Student: The target is a streptococcal ComR tetratricopeptide domain-containing protein, possibly just one domain of it.

Target sequence: MLKPINHQIIEESTNYQHKLVVYVFEAKYYLEVENDKEKVEELYEKAIAFAKMLNDDILVKYLKMEKENDLARF

Starting nanobody: QVQLQESGGGLVQAGGSLRLSCAASGSISKNHDVGWYRQAPGKQRELVAVITDTHDTYADSVKGRFTISRDNAKNTVYLQMDSLRPEDTAVYYCNAEGKGPGYEDYWGQGTQVTVSS

In silico complex, binder last:
């Protein structure tokens, strides 16, 4: 599992899609490597917020399903 | 059932501040996330800020100027809006979004914010 991308780079981006992808990747890292349920939930919720800012309802539903599935593994 | 009531909108000059409140009647505890959306005439409604149990997130257009916060004792969520610009002019809605399939979303009726130059 690759280490998460630097959050400072994320904060400098205005591309909601880029931020969304990075947050999902980071959530998977905390799921598989750190076993940190709170971080997994937090990072998915950030990704979902950016999907909403893109007005992508299909992606919002997909991410909510992924969040529920991953959180259930704890 | 939850009903949401926004307040605190009004007319303000550019550079000014307003604080919006979203008071909930009923329980929106850990089963809902609360967000503020806005809709300017002729535009799609857009998410401005959202607060959850673990974090808050902002649209880039308002980051550093707006702050979302929550007072659980009053069952109220706030949006502090500083350094307001004419482009912030919109109707602002609060939303309580259910975290899972068993929880319904709720919307307020909106409060008008108008920023004059």
């Amino acid at each position: 599992m690759l280490k998460p991308i630097n959050h400072q780079i994320i904060e400098e981006s205005t591309n909601y899609q880029h931020k969304l992808v990075v947050y999902v990747f980071e959530a998977k890292y905390y799921l598989e490597v750190e076993n940190d349920k709170e971080k997994v939930e937090e990072l998915y919720e950030k990704a979902i917020a950016f999907a909403k800012m893109l007005n992508d309802d299909i992606l919002v539903k997909y991410l909510k399903m992924e969040k529920e599935n991953d959180l259930a593994r704890f | 059932q939850v009903q949401l009531q926004e307040s605190g909108g009004g007319l303000v000059q550019a550079g000014g501040s307003l604080r919006l409140s979203c008071a909930a009647s009923g329980s929106i505890s850990k089963n809902h996330d609360v967000g503020w959306y806005r809709q300017a005439p002729g535009k799609q409604r857009e998410l401005v800020a959202v607060i959850t149990d673990t974090h808050d997130t902002y649209a880039d257009s308002v980051k550093g100027r707006f702050t979302i916060s929550r007072d659980n004792a009053k069952n109220t969520v706030y949006l502090q809006m500083d350094s307001l610009r004419p482009e912030d002019t919109a109707v602002y809605y609060c939303n309580a979004e259910g975290k899972g399939p068993g929880y319904e979303d709720y919307w307020g009726q909106g409060t008008q914010v108008t920023v004059s130059s």

Numbering each chain sequentially, rather than by an antibody scheme, where do they meet?

Tutor: On a mostly helical target surface, with acidic Glu38, Glu41, Glu42 and Glu45, hydrophobic Ala49, Phe50 and Met53, and several lysines. In the binder's CDR2, Thr52 and Thr54 hydrogen-bond to target Glu45, and Thr57 rests on target Ala49. The binder's framework sets Leu47 against target Lys52 and Met53, and Asp60 against target Tyr16. In CDR3, Glu97 forms salt bridges with target Lys52 and Lys64. All structures and binding effects here are computed, not measured.

Student: Would p.His55Ala in the binder's CDR2 help or hurt the interaction?

Tutor: It is predicted to help, and becomes the baseline, the design we build on and compare against. Histidine lies against target Glu45 and Lys46, while alanine keeps only Lys46. However, binder Thr54 now reaches target Glu41, and binder Asp60 hydrogen-bonds to target Asn15. Removing the ring may let the nanobody settle more comfortably.

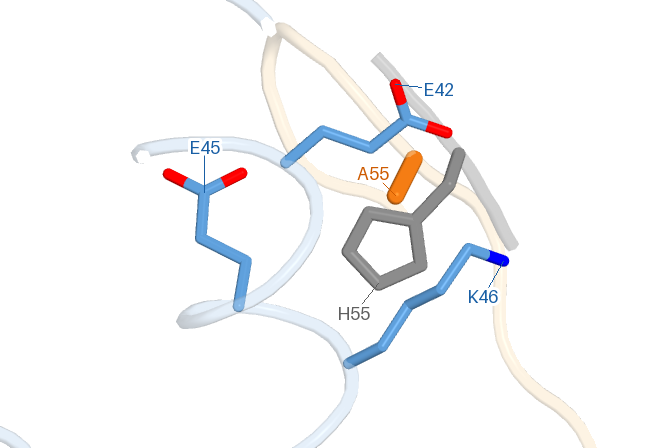
The p.His55Ala substitution, with the old side chain gray, the new one orange, and target Glu42, Glu45 and Lys46 blue. Dashes in these pictures mark polar contacts in a single prediction; some don't hold up in repeat predictions, and the text doesn't count them.

Student: Is p.Val50Leu with p.Thr52Asn a neutral change for binding?

Tutor: No, it's predicted to be detrimental. Leucine makes fuller contact with target Ala49, and asparagine preserves the hydrogen bond to target Glu45, but binder Thr54 loses its own bond to that glutamate. Either substitution might be nudging the loop out of place.

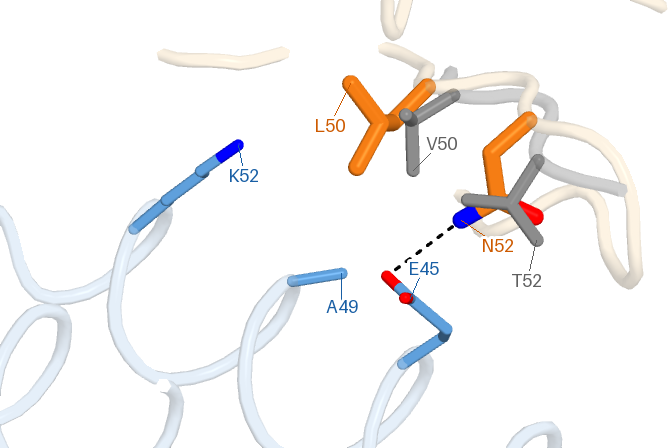
Binder p.Val50Leu and p.Thr52Asn beside target Glu45, Ala49 and Lys52.

Student: Is the mutant with p.Asp56Glu and p.Thr57Leu a stronger or weaker binder than the baseline?

Tutor: Much weaker, by prediction. In the baseline, binder Asp56 grazes target Lys46, and binder Thr57 sits against target Ala49 and Phe50. The mutant cannot be placed reliably, so its contacts are unknown. Leucine may fit poorly where threonine sits, but the pair doesn't isolate that.

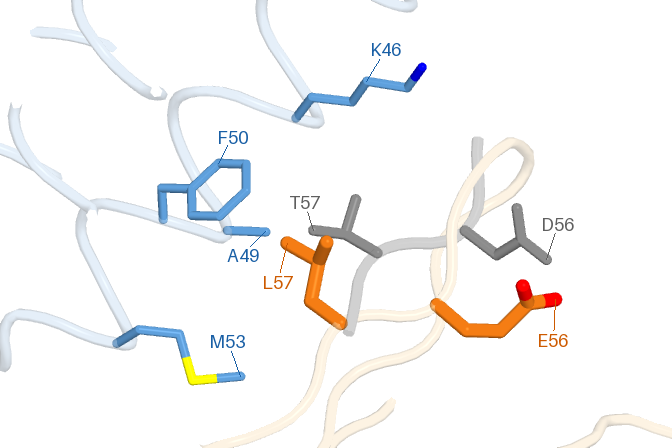
Binder p.Asp56Glu and p.Thr57Leu with target Lys46, Ala49, Phe50 and Met53.

Student: Does combining p.Val50Ala and p.Ala55Pro enhance binding?

Tutor: No, it sharply reduces predicted binding and leaves the pose uncertain. Alanine shortens a side chain that only brushes target Ala49. Proline, replacing the alanine against target Lys46, restricts the backbone and removes its amide hydrogen. Either could be responsible.

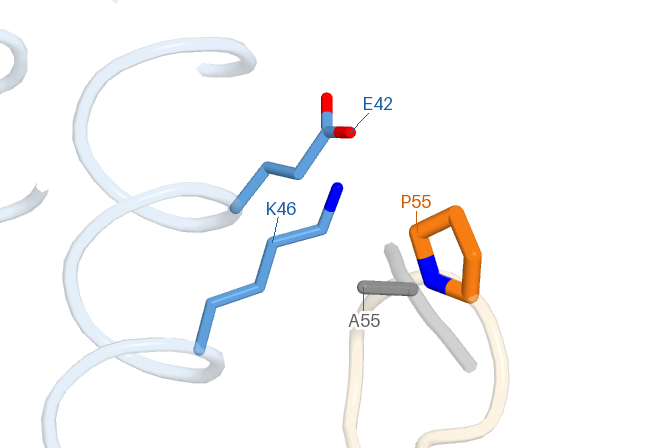
Binder p.Ala55Pro beside target Glu42 and Lys46.

Student: Would p.Thr52Val help or hurt?

Tutor: It is expected to hurt badly, and no dependable pose emerges. Valine is nearly threonine's shape but has a methyl in place of the hydroxyl. That suggests the hydrogen bond to target Glu45 matters, and filling the space isn't enough.

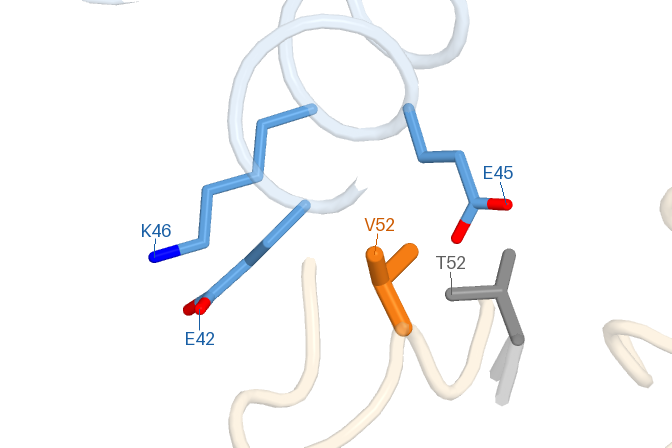
Binder p.Thr52Val with target Glu42, Glu45 and Lys46.

Student: Is p.Ala55Arg plus p.Tyr58Val neutral?

Tutor: No, it's modelled as highly detrimental, with the placement unresolved. Arginine brings bulk and positive charge beside target Lys46, while valine replaces a ring that skims target Phe50 and Met53. Crowding or repulsion is plausible, though this pair can't apportion the blame.

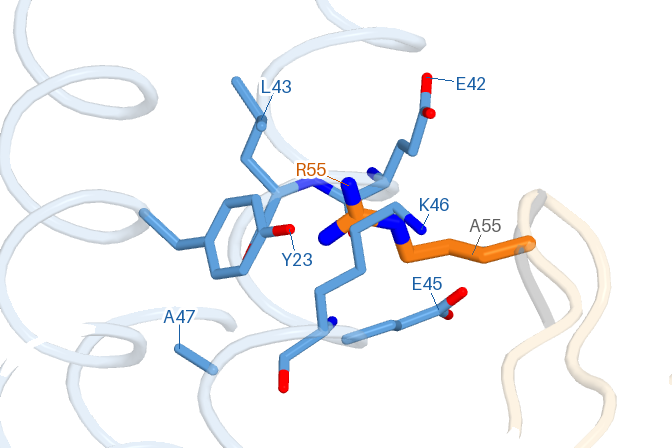
Binder p.Ala55Arg, laid onto the earlier design's pose, near target Glu42, Glu45 and Lys46.

Student: In CDR1, does p.Asn31Leu make a stronger or weaker binder?

Tutor: Weaker, in the prediction. Binder Asn31 has no consistent contact with the target, and the mutant's pose is uncertain, so the contacts don't explain this loss.

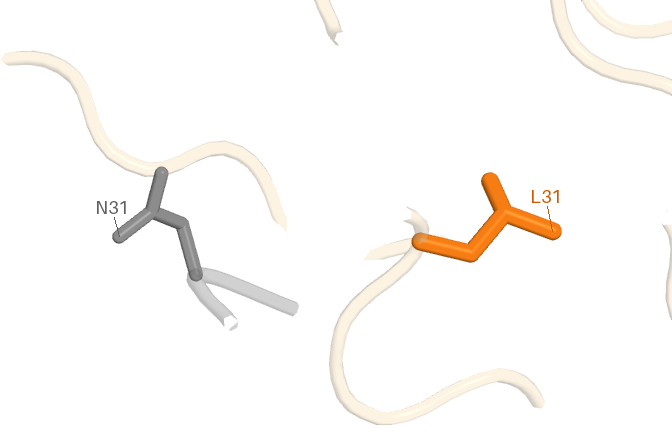
Binder p.Asn31Leu, laid onto the earlier design's pose, with no target residue close enough to draw.

Student: Does p.Thr52His with p.Asp56Tyr enhance binding?

Tutor: No, computed binding falls steeply, and there is no trustworthy arrangement to inspect. Both substitutions put rings where small side chains sit, by target Glu45 and Lys46 respectively. Histidine can hydrogen-bond, but perhaps not with threonine's geometry, and the tyrosine may contribute too.

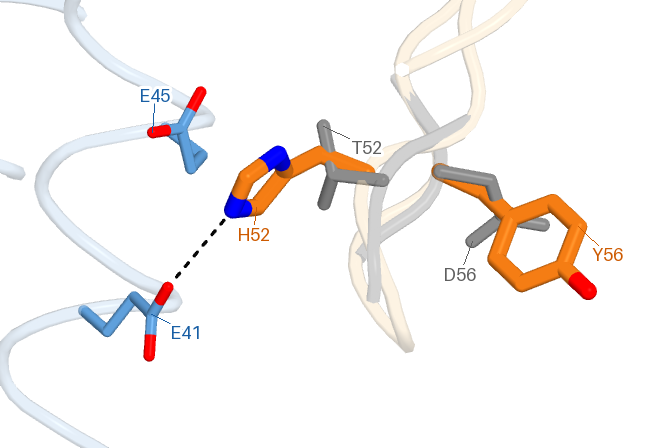
Binder p.Thr52His and p.Asp56Tyr with target Glu41 and Glu45.

Student: Would p.Asp53Tyr help or hurt?

Tutor: Neither, really: predicted binding is about the same, so the baseline stays. Tyrosine removes a negative charge near target Glu41 and only grazes target Glu45. Binder Lys99 gains a salt bridge with that Glu41, but binder Lys63 approaches the like-charged target Lys19. These effects may cancel.

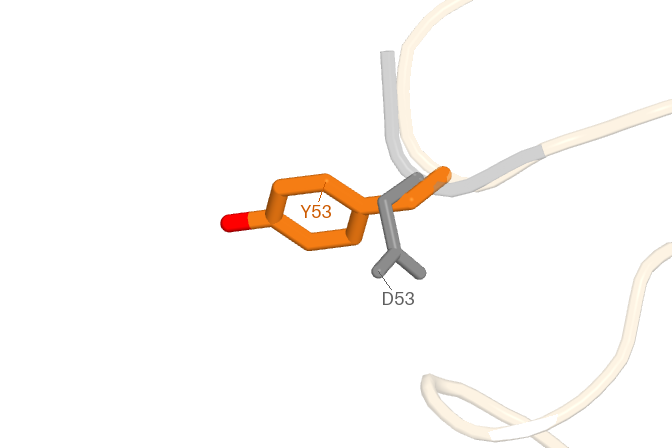
Binder p.Asp53Tyr, with no target residue near enough to draw.

Student: Is p.Thr57Ser neutral as far as binding goes?

Tutor: No, it's predicted to be very detrimental, leaving no reliable pose. Serine keeps the hydroxyl but lacks threonine's methyl. Since threonine nestles against target Ala49 and Phe50, that small nonpolar contact seems to count for a lot.

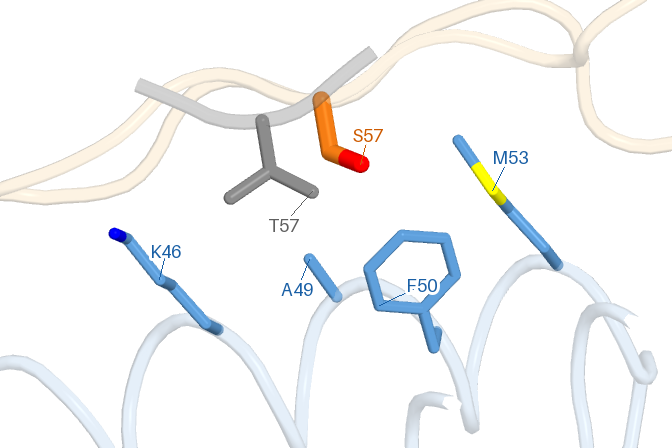
Binder p.Thr57Ser beside target Lys46, Ala49, Phe50 and Met53.

Student: Is the mutant carrying p.Asp53Lys and p.Thr57Trp stronger or weaker?

Tutor: Far weaker as modelled, and its contacts can't be assigned. Lysine should in principle suit nearby target Glu41 better than aspartate does, but tryptophan may be too large for threonine's place against target Ala49 and Phe50. Their separate effects are unknown.

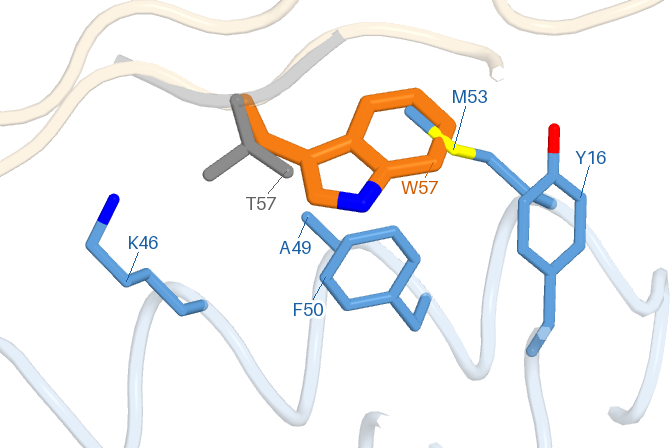
Binder p.Thr57Trp, laid onto the earlier design's pose, near target Ala49, Phe50 and Met53.

Student: Does p.Thr54Lys with p.Lys99Gln enhance binding?

Tutor: Yes, it enhances predicted binding, and both substitutions join the baseline. Like threonine, binder Lys54 lies against target Glu41 and Glu42. It also rests along target Glu45, hydrogen-bonds to it through the backbone, and adds a salt bridge to target Glu38. In CDR3, Gln99 gives up lysine's faint contacts with target Glu41, Glu45 and Glu68. A long, positive side chain plausibly suits this acidic patch, though neither substitution is tested alone.

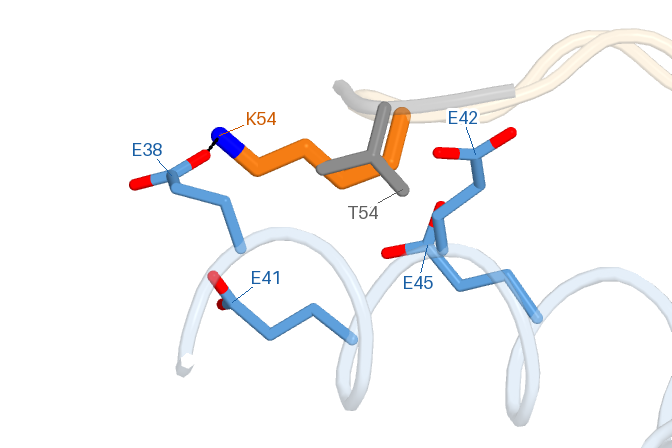
Binder p.Thr54Lys with target Glu38, Glu41, Glu42 and Glu45.

Student: Would p.Thr57Ser together with p.Tyr103Arg help or hurt?

Tutor: Hurt, severely, according to the prediction, which settles on no clear pose. Binder Tyr103 leans on target Lys64, where arginine could be repelled. But serine alone already does great harm to the previous baseline, so we can't infer arginine's effect.

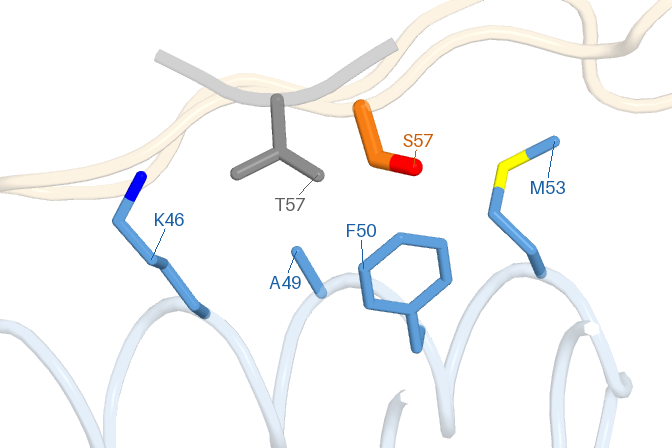
Binder p.Thr57Ser with target Lys46, Ala49, Phe50 and Met53.

Student: Is pairing p.Thr57Trp with p.Ala59Ile neutral?

Tutor: No, the computed effect is strongly detrimental. Binder Thr57 and Ala59 cover target Ala49, Phe50 and Met53 with compact side chains. Enlarging both may hold the surfaces apart despite adding hydrophobic area, although the mutant's pose is too uncertain to show that.

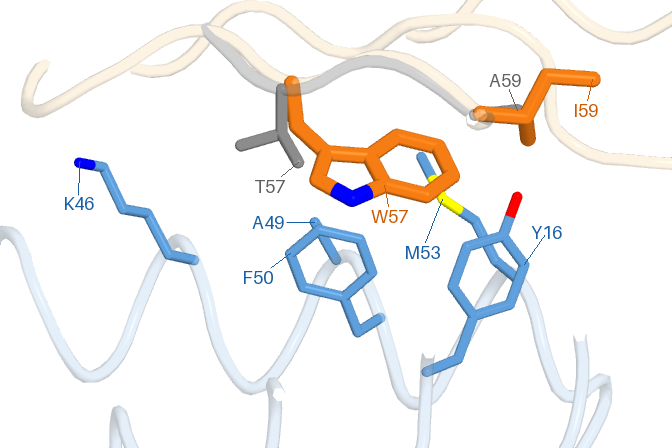
Binder p.Thr57Trp and p.Ala59Ile, laid onto the earlier design's pose, near target Tyr16, Ala49, Phe50 and Met53.

Student: Is p.Ala55Arg by itself stronger or weaker than the baseline?

Tutor: It is expected to be much weaker, again without a credible pose. Here arginine alone is enough to do the damage. Despite the nearby glutamates, alanine's contact is with target Lys46, and that spot probably disfavors a long, positive side chain.

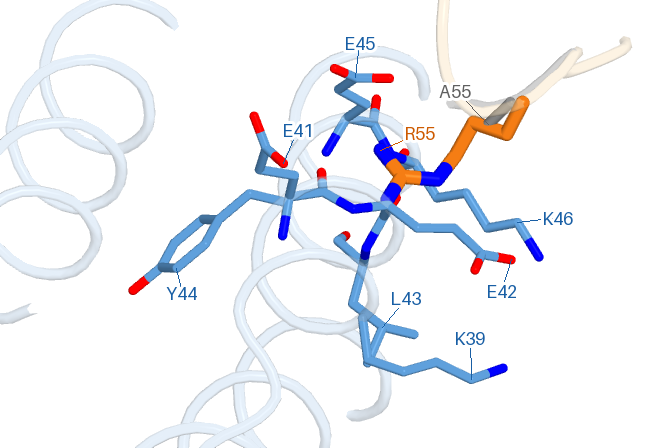
Binder p.Ala55Arg, laid onto the earlier design's pose, with target Glu41, Glu42, Glu45 and Lys46.

Student: Does p.His32Tyr with p.Asp53His enhance binding?

Tutor: Yes, modelled binding improves, and this mutant becomes the baseline. Binder Asp53 only brushes target Glu45, whereas His53 hydrogen-bonds to target Glu41 and removes a negative charge facing an acidic surface. Binder position 32 makes no lasting contact before or after. The contacts point to His53, but an indirect contribution from Tyr32 remains possible.

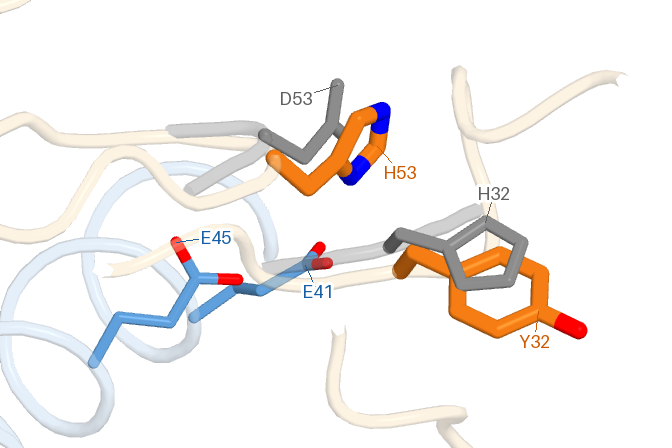
Binder p.His32Tyr and p.Asp53His with target Glu41 and Glu45.

Student: Would p.Tyr58Gln with p.Ala59Val help or hurt?

Tutor: The prediction is that it hurts greatly, with no well-defined placement. Glutamine removes the ring lightly touching target Phe50 and Met53, and valine adds branching where alanine meets that methionine. Lost ring support or crowding could each explain it.

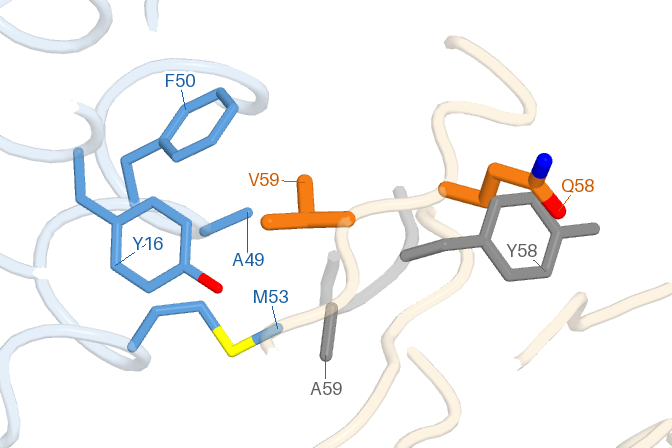
Binder p.Tyr58Gln and p.Ala59Val beside target Tyr16, Ala49, Phe50 and Met53.

Student: Is p.Thr57Val plus p.Gly98Leu a neutral change?

Tutor: Yes, about neutral in the prediction, so neither is carried forward. Binder Val57 keeps the contacts with target Ala49 and Phe50 and adds target Lys46, while binder Ala55 loses a backbone hydrogen bond to target Glu45. Binder position 98 has no regular contact either way. Valine shares threonine's branched shape, which suggests shape matters more than the hydroxyl here.

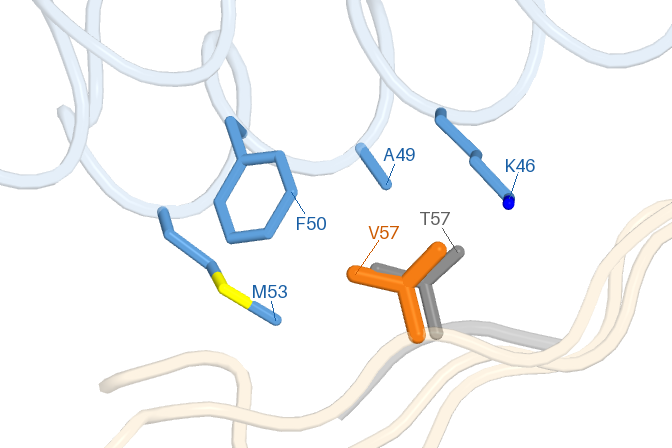
Binder p.Thr57Val with target Lys46, Ala49, Phe50 and Met53.

Student: Which design comes out best overall?

Tutor: The one carrying p.His32Tyr, p.Asp53His, p.Thr54Lys, p.His55Ala and p.Lys99Gln. Its predicted binding is far better than the starting nanobody's, with moderate confidence in the interface.

Final sequence: QVQLQESGGGLVQAGGSLRLSCAASGSISKNYDVGWYRQAPGKQRELVAVITHKADTYADSVKGRFTISRDNAKNTVYLQMDSLRPEDTAVYYCNAEGQGPGYEDYWGQGTQVTVSS

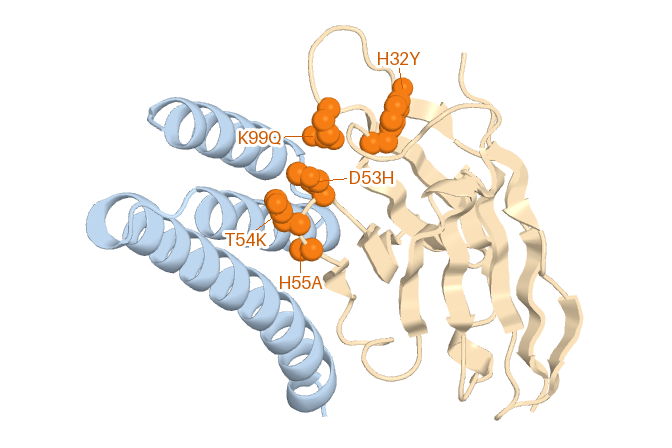
The whole final complex, with the target pale blue, the binder pale orange, and side chains that differ from the start as orange spheres.

Student: So what does this target want from a binder?

Tutor: The predictions favor a CDR2 that matches two neighboring surfaces. Facing the target's glutamates, they favor hydrogen-bond donors and well-placed positive charge: binder Thr52 for target Glu45, binder His53 for target Glu41, and binder Lys54 for target Glu38, though the last two each arrive with another substitution. Facing target Lys46, Ala49, Phe50 and Met53, they favor compact binder residues: alanine at 55, threonine or perhaps valine at 57, and probably alanine at 59.

Outside that loop, binder Leu47 meets target Lys52 and Met53, binder Asp60 engages target Asn15, Tyr16 and Lys19, and binder Glu97 pairs with target Lys52 and Lys64. No mutant tests those three positions.

In the binder, the predictions argue most clearly against losing the hydroxyl at 52, placing arginine at 55 or trimming 57 to serine, and less strongly against leucine at 31. Paired substitutions also caution against extra bulk at 57 and 59, even though the target surface there is hydrophobic.